# Side-chain swaps in a nanobody against ribosome-binding factor A

A phenylalanine on a helix near the C-terminus is the landmark of this site on ribosome-binding factor A from Wigglesworthia glossinidia brevipalpis. The starting binder, a 115-residue nanobody, surrounds its ring with framework and loop side chains.

Target sequence: MHSRENNRKFKISKEIQRKIALILQQKINDPRIGISTVSGVDLSSDFSHAKIFVTFLNKNTKQQIKSGLFILNKASFFIRKILNKTMRLRIIPKLTFIYDYSLIKGRNIDDLFNNNIVKISKKSI

Starting nanobody: QLQLVESGGGLVQAGGSMRLSCAASRNIGYYIMGWHRQAPGKQRELVAKIYSGRTNYADSVKGRFTISRDNTKNTVYLQMNSLKVEDTAVYYCAAMSLVTIDMYWGQGTQVTVSS

Folding the sequences together gives this model.
């Protein structure tokens, strides 16, 4: 029973990942997002919420990444509605787009948390 | 706004141990969490960070310090062992939202290591 539920959660997560990647490529036309990659999906146990991990090919600064994430999250309701039309689930999860920090080693943005620059240490809201 | 409150600092003899805690006002699952420190006259520097079970440490503290998190308490810990006088600093809890890419800082807690 536990392994069957985990297998279904995994299969649904992979389907969501694929569908959102297509939606971002075909239906989202905001240049501030640019080229994005959906690198993973973390679906909650009750299937009500999904973390959508993303990276951006052409964004190298904090402000560029912040802008892309802001637009994606502002569009999350629209993306969810499209997802609903293409998936046969009883419950379509709410979507939160988050930056995939695990993939940024060796990039300029890798240092955002490391705070090697004093100006970054002055928090934003 | 994410608020961070550090505790556990104080005075300790060299070779001793100390544990810092950082309580967060929100679910920390969307954040990189960690610790920075600032010694007198020096720039603030990364000590340790943790995200999704992955940890990273400054070279100067590897093997002596351990960062951990308790998501149910929204708390991050820094276990500091084999303390040196050079570890004397104000230690700051730090968080970066992976949704907004905003940084948040605690007020800092003083750690003083006496010889």
């Amino acid at each position: 029973m536990h392994s069957r539920e985990n297998n279904r959660k995994f299969k649904i997560s992979k389907e969501i990942q694929r569908k959102i990647a297509l939606i971002l490529q075909q239906k989202i036309n905001d240049p501030r997002i640019g080229i994005s990659t959906v690198s993973g999906v973390d679906l909650s146990s009750d299937f009500s919420h999904a973390k959508i991990f993303v990276t951006f090919l052409n964004k190298n600064t904090k402000q560029q990444i912040k802008s892309g994430l802001f637009i994606l999250n502002k569009a999350s309701f629209f993306i969810r509605k499209i997802l609903n039309k293409t998936m046969r689930l009883r419950i379509i999860p709410k979507l939160t787009f988050i930056y995939d920090y695990s993939l940024i080693k060796g990039r300029n943005i890798d240092d955002l948390f490391n705070n090697n620059i004093v100006k970054i240490s002055k928090k934003s809201i | 706004q994410l608020q961070l409150v550090e505790s556990g600092g104080g005075l300790v003899q060299a070779g001793g141990s100390m544990r810092l805690s950082c309580a967060a006002s929100r679910n920390i699952g969307y954040y990189i969490m960690g610790w920075h420190r600032q010694a007198p006259g020096k720039q603030r520097e990364l000590v340790a960070k943790i995200y999704s079970g992955r940890t990273n440490y400054a070279d100067s503290v590897k093997g002596r310090f351990t960062i951990s998190r308790d998501n149910t308490k929204n708390t991050v810990y820094l276990q500091m062992n084999s303390l040196k006088v050079e570890d004397t600093a104000v230690y700051y809890c730090a968080a970066m939202s992976l949704v907004t890419i905003d940084m948040y800082w605690g007020q800092g807690t003083q750690v003083t290591v006496s010889s």

All structures and outcomes here come from comparing computed models, not from measurement. Numbering is sequential along each chain and follows no antibody scheme.

At the start, that phenylalanine, target Phe113, meets binder Ile32, His36, Leu46, Lys49, Ala94, Met96 and Met103. The binder's CDR3 loop also pairs with a target strand at Tyr99 and reaches a helix bearing Lys62, Ile65, Lys66 and Leu69. Each variant is built on the running best, initially the starting design.

## 1. L98I and I101E

It seems from the prediction that the L98I/I101E variant binds less strongly than the running best, so it is set aside. Binder Leu98 shares a backbone hydrogen bond with target Tyr99, while binder Ile101 lies against target Ile65 and Leu69. The variant has no reliable placement, but branching near the backbone may disturb the pairing, and glutamate may be costly to bury.

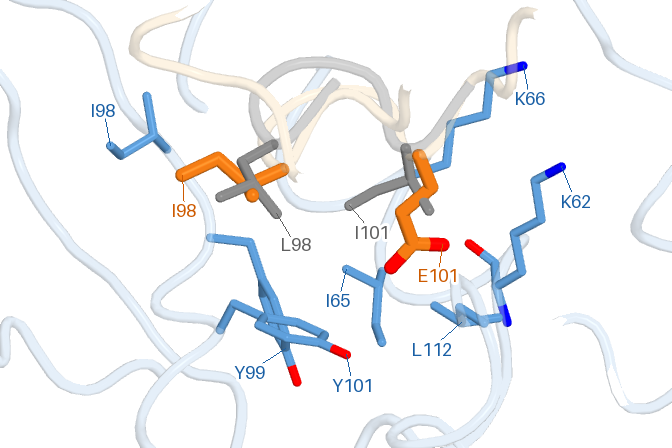
L98I and I101E are overlaid on the earlier pose, with old side chains gray, new ones orange and target residues, including Ile65 and Tyr99, blue. Each close-up shows one of several predicted models, with close polar atoms joined by dashes; a bond that most other predictions lack is treated as absent in the text.

## 2. I101K and M103Y

With I101K and M103Y in place, the binder is predicted to underperform the running best. The swaps replace nonpolar side chains resting on the target's Lys62 helix and Phe113. Their new contacts are uncertain, although a lysine could be repelled by target Lys62 and Lys66.

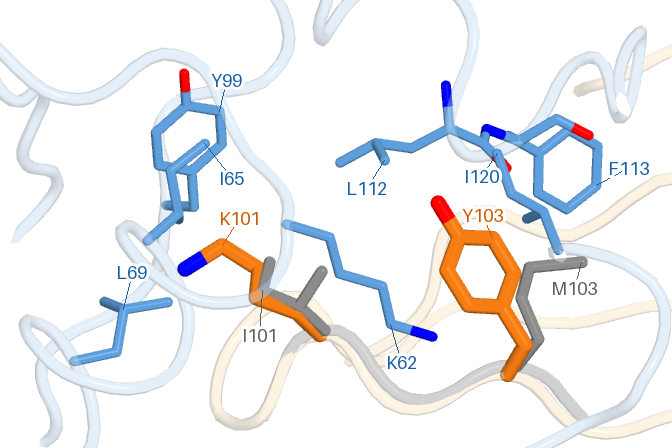
I101K and M103Y are overlaid on the earlier pose beside target Lys62, Leu69 and Phe113.

## 3. Y30K and Y51H

Note on Y30K with Y51H: predicted binding goes down. In CDR1, Tyr30 covers target Lys51, Thr96 and Ile98, whereas Tyr51 in CDR2 only grazes target Phe53 and Ile98. No dependable arrangement emerges. Trading a ring for a positive charge beside target Lys51 is one plausible cost.

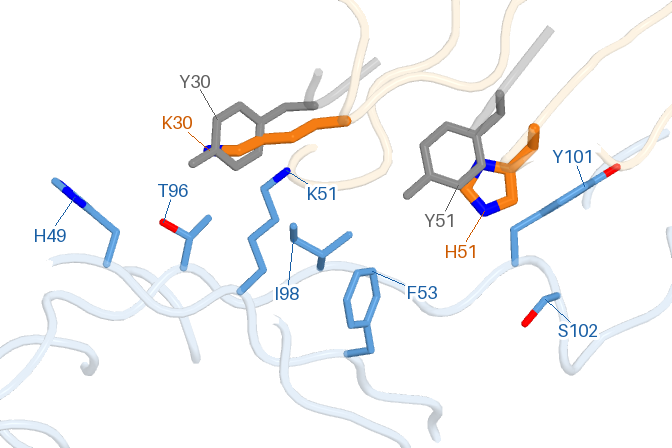
Y30K and Y51H appear with target Lys51, Phe53, Thr96 and Ile98.

## 4. A94M and L98F

Benchmarked against the running best, the A94M/L98F variant ranks lower for predicted binding. In CDR3, Ala94 touches target Phe113 and Leu98 leans on target Tyr101. Both replacements are bulkier and may crowd these rings, but the modelled complex is too uncertain to show it.

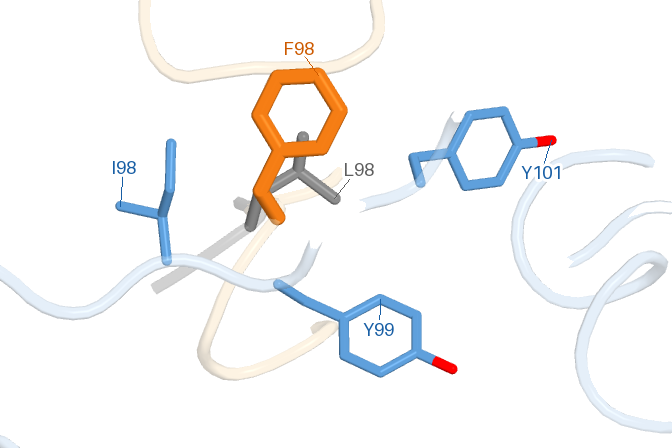
L98F is overlaid on the earlier pose near target Ile98, Tyr99 and Tyr101.

## 5. I32V and N56D

The I32V/N56D variant — a keeper, predicted to bind far better. Val32 in CDR1 touches target Tyr101 and Phe113 as isoleucine does, and CDR2 position 56 has no lasting contact in either form. Elsewhere, binder Tyr30 gains a hydrogen bond to target Asp42 and contact with Phe53, while binder Lys49 loses its packing against target Tyr101 and its hydrogen bond to Asn114. The smaller valine may let CDR1 settle better, though neither swap is tested alone. Both carry forward.

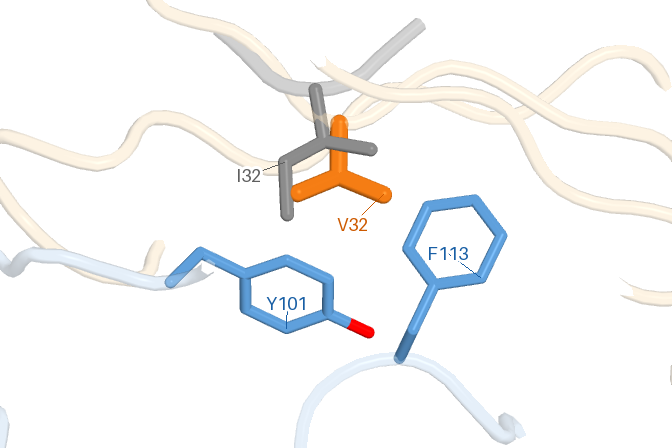
I32V is shown with target Tyr101 and Phe113.

## 6. I101L and M103N

The I101L/M103N variant seems, in the model, to bind more strongly than the running best, and takes its place. Binder Leu101 keeps the helix contacts, gives up target Tyr99 and adds a backbone hydrogen bond to target Lys62. Binder position 103 leaves target Phe113, its asparagine now hydrogen-bonding to Lys62 and touching Asn116. A polar group plausibly suits this spot beside a lysine.

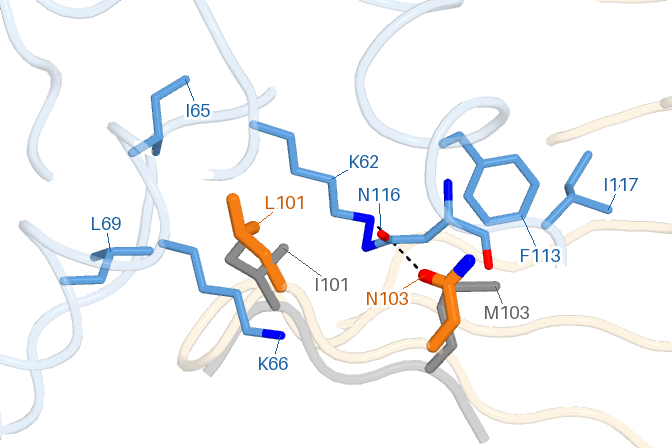
I101L and M103N appear with target Lys62, Ile65, Phe113 and Asn116.

## 7. K49Y and N103L

With K49Y and N103L in place, predicted binding falls far below the running best. In CDR2, Lys49 forms a salt bridge with target Asp110 and touches Phe113; tyrosine instead lies against target Tyr101 and Ile109. Binder Leu103 reaches target Phe113 but cannot keep the hydrogen bond to Lys62. The binder shifts, and its Tyr30 loses target Asp42 and Phe53. The new packing apparently fails to repay the lost polar bonds.

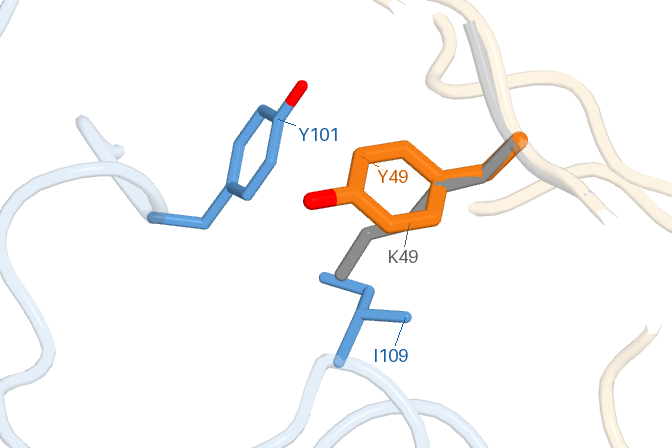
K49Y is shown near target Tyr101 and Ile109, with the old binder overlaid on the new pose.

## 8. L98W and V99L

Note on L98W with V99L: computed binding drops sharply. Binder Leu98 and Val99 follow the target strand, meeting Tyr99 and Thr96 respectively. Enlarging both may prevent the close approach that backbone pairing needs, though the variant cannot be placed with confidence.

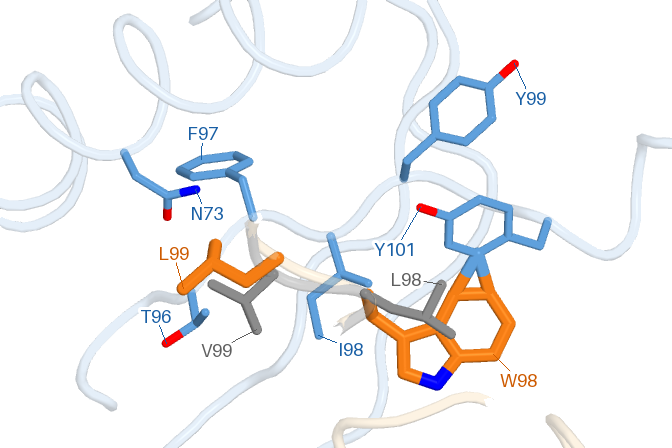
L98W and V99L appear beside target Thr96, Tyr99 and Tyr101.

## 9. R54E and N103D

Against the running best, the R54E/N103D variant ranks higher for predicted binding, and both swaps carry forward. Binder Asp103 turns the hydrogen bond with target Lys62 into a salt bridge. That lysine also gains contact with binder Met96 but loses its bond to the Leu101 backbone. In CDR2, Glu54 gives up arginine's hydrogen bond to the target Ser102 backbone and finds no stable partner. Charge pairing is a likely contributor, but the swaps cannot be separated.

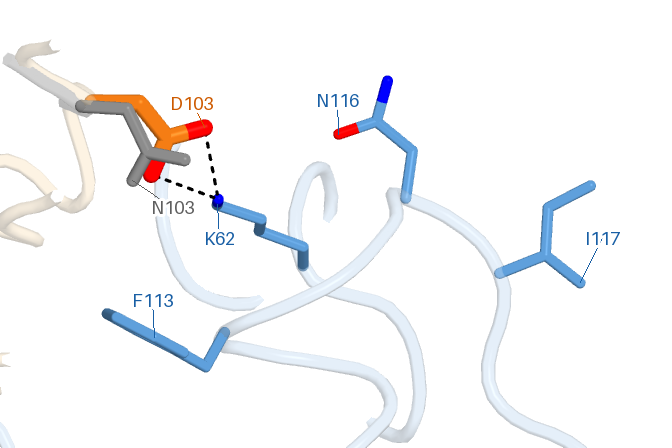
N103D is shown with target Lys62, Phe113 and Asn116.

## 10. Y30R and V32K

The Y30R/V32K variant — dropped, with far weaker binding expected. Binder Tyr30 bonds to target Asp42 and covers the neighbouring strands, while binder Val32 sits against target Tyr101 and Phe113. The new geometry is unresolved, but a lysine confined beside those rings would probably pay heavily for shedding water.

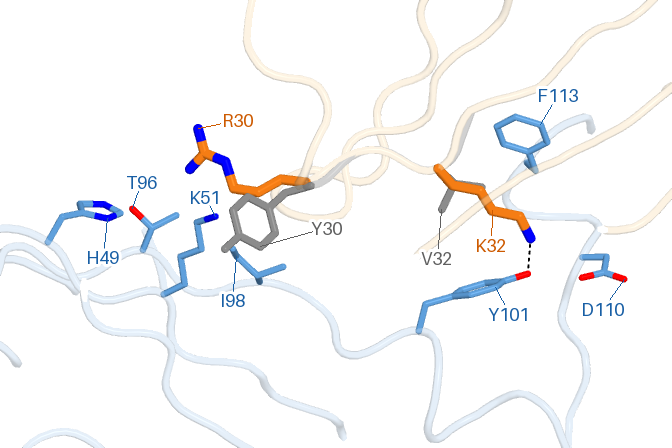
Y30R and V32K appear with target Lys51, Ile98, Tyr101 and Phe113.

## 11. A94G and T100V

It seems from the model that the A94G/T100V variant binds less strongly than the running best. Both CDR3 positions only brush the target, before and after, so their own contacts explain little. The cost may be indirect: binder Asp56 nears the like-charged target Asp110, binder Leu101 trades target Leu69 for Tyr99, and binder Lys49 and Met96 lose some packing.

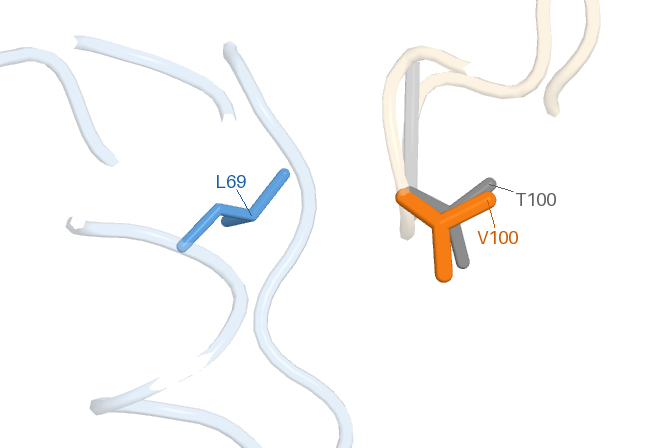
T100V is shown beside target Leu69.

## 12. V99Y and L101W

With V99Y and L101W in place, the binder is predicted to trail the running best by a wide margin. Binder Tyr99 adds target Ile98, and binder Trp101 reaches beyond the helix to target Tyr99, Ile104, Leu112 and Val118. However, binder Lys49 loses target Phe113, and binder Met96 loses target Tyr101. The larger rings may gain their reach at the expense of central packing.

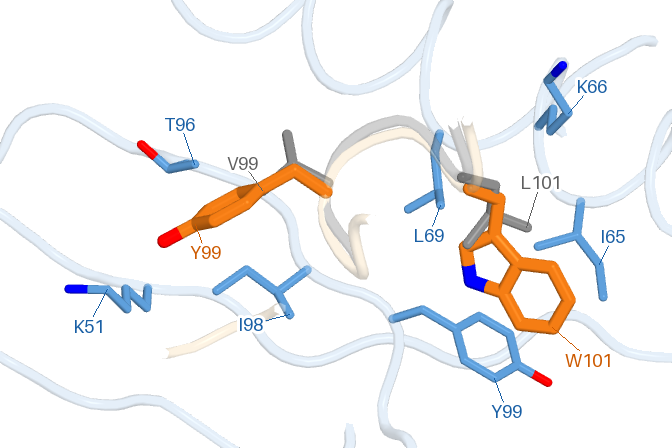
V99Y and L101W appear with target Ile65, Leu69, Thr96 and Ile98.

## 13. K49N and L101Q

Note on K49N with L101Q: predicted binding falls steeply. In the running best, Lys49 hydrogen-bonds to target Tyr101 and lies along Ile109 and Phe113. Asparagine may be too short for this, and glutamine too polar to replace leucine against target Ile65 and Leu69. No trustworthy structure is available to check either idea.

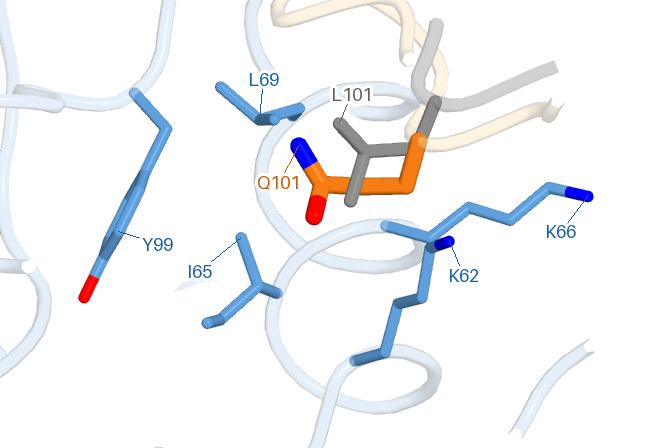
L101Q is shown with target Lys62, Ile65, Lys66 and Leu69.

## 14. M96L and L101M

Benchmarked against the running best, the M96L/L101M variant ranks lower for computed binding. Binder Leu96 keeps target Leu112 and Phe113 but loses Lys62 and Tyr101, while binder Met101 adds target Tyr99 and Leu112. The binder moves, and its Leu46 and Lys49 leave target Phe113. Both swaps preserve hydrophobicity, suggesting that shape matters too.

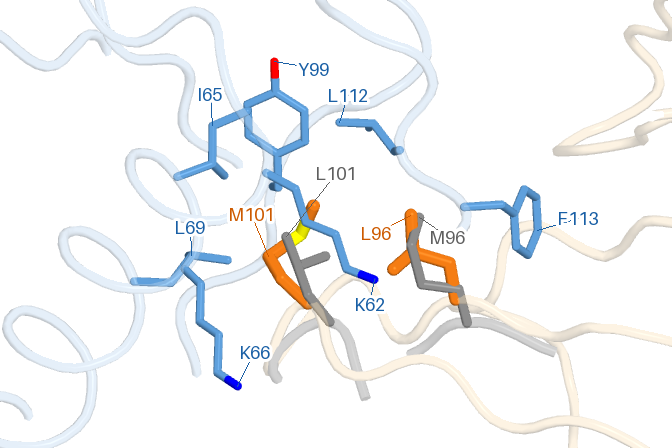
M96L and L101M appear with target Lys62, Tyr99, Leu112 and Phe113.

## 15. K49H and V99F

The K49H/V99F variant — discarded, predicted to bind far worse. Binder His49 keeps the hydrogen bond to target Tyr101 but loses Phe113, while binder Phe99 adds target Lys51 and Ile98. As the binder shifts, its Val32 and Leu46 also part from target Phe113. Uncovering that ring probably outweighs the added strand contacts.

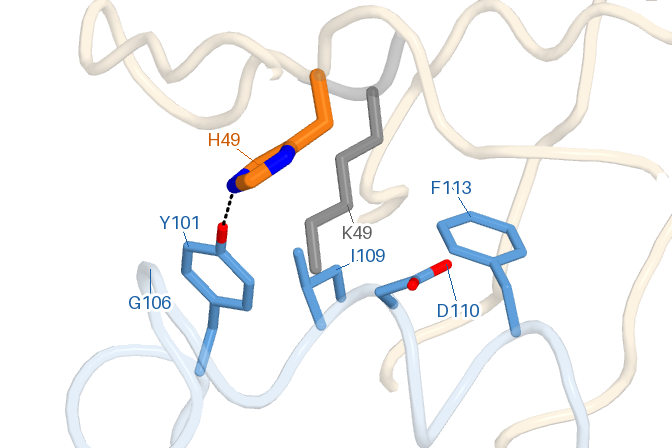
K49H is shown with target Tyr101, Ile109, Asp110 and Phe113.

## 16. A94I and L98F

The A94I/L98F variant seems, by prediction, to bind far less strongly than the running best. Binder Ala94 now only skims target Phe113, yet that need not mean there is room for isoleucine. Phenylalanine could also upset the backbone pairing with target Tyr99. As in variant 4, the placement is uncertain and either swap could be responsible.

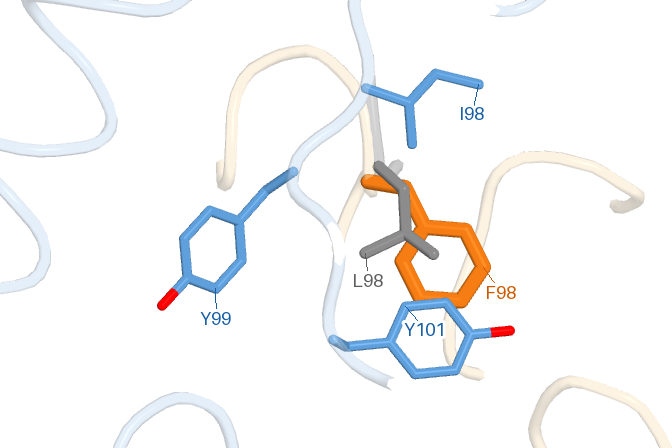
L98F appears beside target Ile98, Tyr99 and Tyr101.

## 17. V32I and D103Q

With V32I and D103Q in place, the modelled binder appears to underperform the running best. Binder Ile32 keeps valine's partners. Binder Gln103 reduces the salt bridge with target Lys62 to a hydrogen bond, while touching target Phe113 and bonding to its backbone. Binder Glu54 gains a salt bridge with target Lys105, but binder Lys49 and Met96 lose packing. The result fits a preference for valine at 32, aspartate at 103, or both.

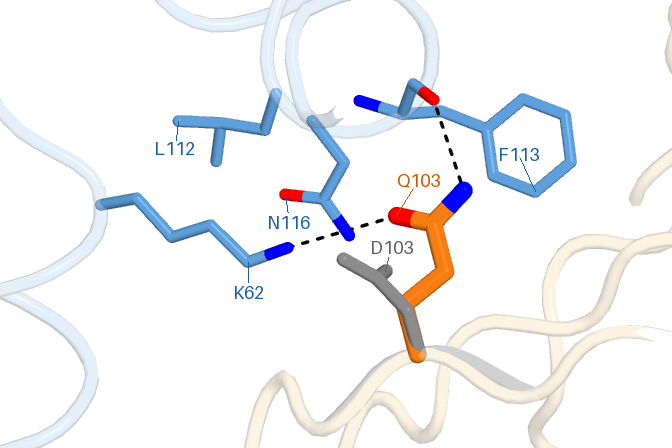
D103Q is shown with target Lys62, Leu112, Phe113 and Asn116.

## 18. M96E and L101G

Note on M96E with L101G: expected binding is much weaker. Binder Met96 spans target Lys62, Tyr101, Leu112 and Phe113, and binder Leu101 covers the Lys62 helix. The model does not settle on a complex, but glutamate would bring charge into largely nonpolar surroundings, and glycine leaves no side chain to pack.

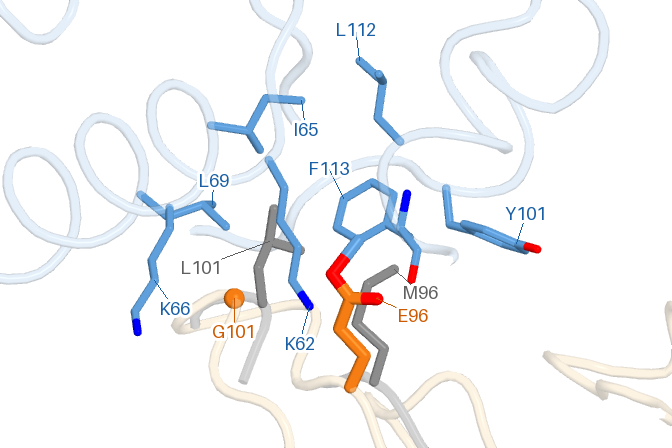
M96E and L101G appear with target Ile65, Leu69, Tyr101 and Phe113.

## 19. L98I and T100P

Against the running best, the L98I/T100P variant ranks far lower for predicted binding. Binder Leu98 pairs with target Tyr99, whereas binder Thr100 hardly reaches target Lys66. Isoleucine and proline both restrict the backbone and may distort CDR3, although the new contacts cannot be assigned.

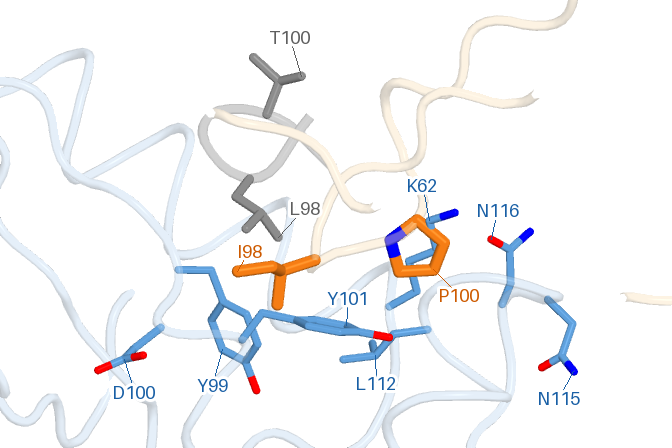
L98I and T100P are overlaid on the earlier pose near target Lys62, Tyr99 and Tyr101.

## The overall best and what the target favors

Variant 9 ranks highest, with a confidently modelled interface and far better predicted binding than the start. It carries I32V, R54E, N56D, I101L and M103D.

Final nanobody: QLQLVESGGGLVQAGGSMRLSCAASRNIGYYVMGWHRQAPGKQRELVAKIYSGETDYADSVKGRFTISRDNTKNTVYLQMNSLKVEDTAVYYCAAMSLVTLDDYWGQGTQVTVSS

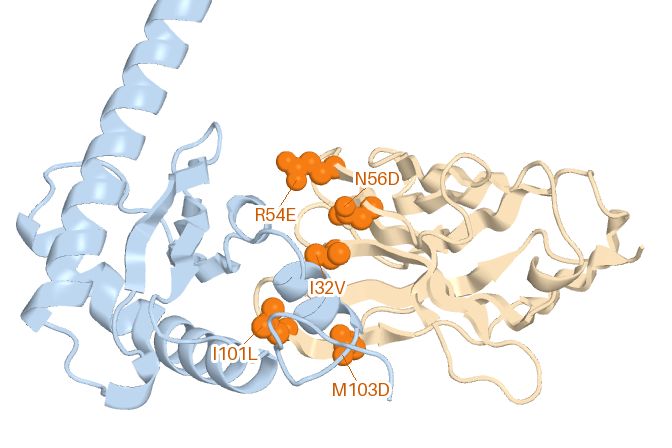
The final complex shows the target in pale blue, the binder in pale orange and side chains that differ from the start as orange spheres.

Because the swaps come in pairs, preferences at single positions are inferences. The predictions favor keeping target Phe113 enclosed by binder Val32, His36, Leu46, Lys49 and Met96, several of which also hold target Tyr101. This suggests a compact nonpolar side chain at 32 and long, flexible ones at 49 and 96.

Along the target's strands, they favor a binder tyrosine at 30 that both packs and hydrogen-bonds, leucine at 98 where the backbones pair, and a small valine at 99. At the Lys62 helix, they favor binder Leu101 against the nonpolar surface, with binder Asp102 and Asp103 meeting target Lys66 and Lys62.

On the binder, the predictions argue against positive charge at 30 or 32, added bulk at 94, 98 or 99, and polar, tiny or oversized residues at 101. They also disfavor extra contacts that come with a looser hold on target Tyr101 and Phe113.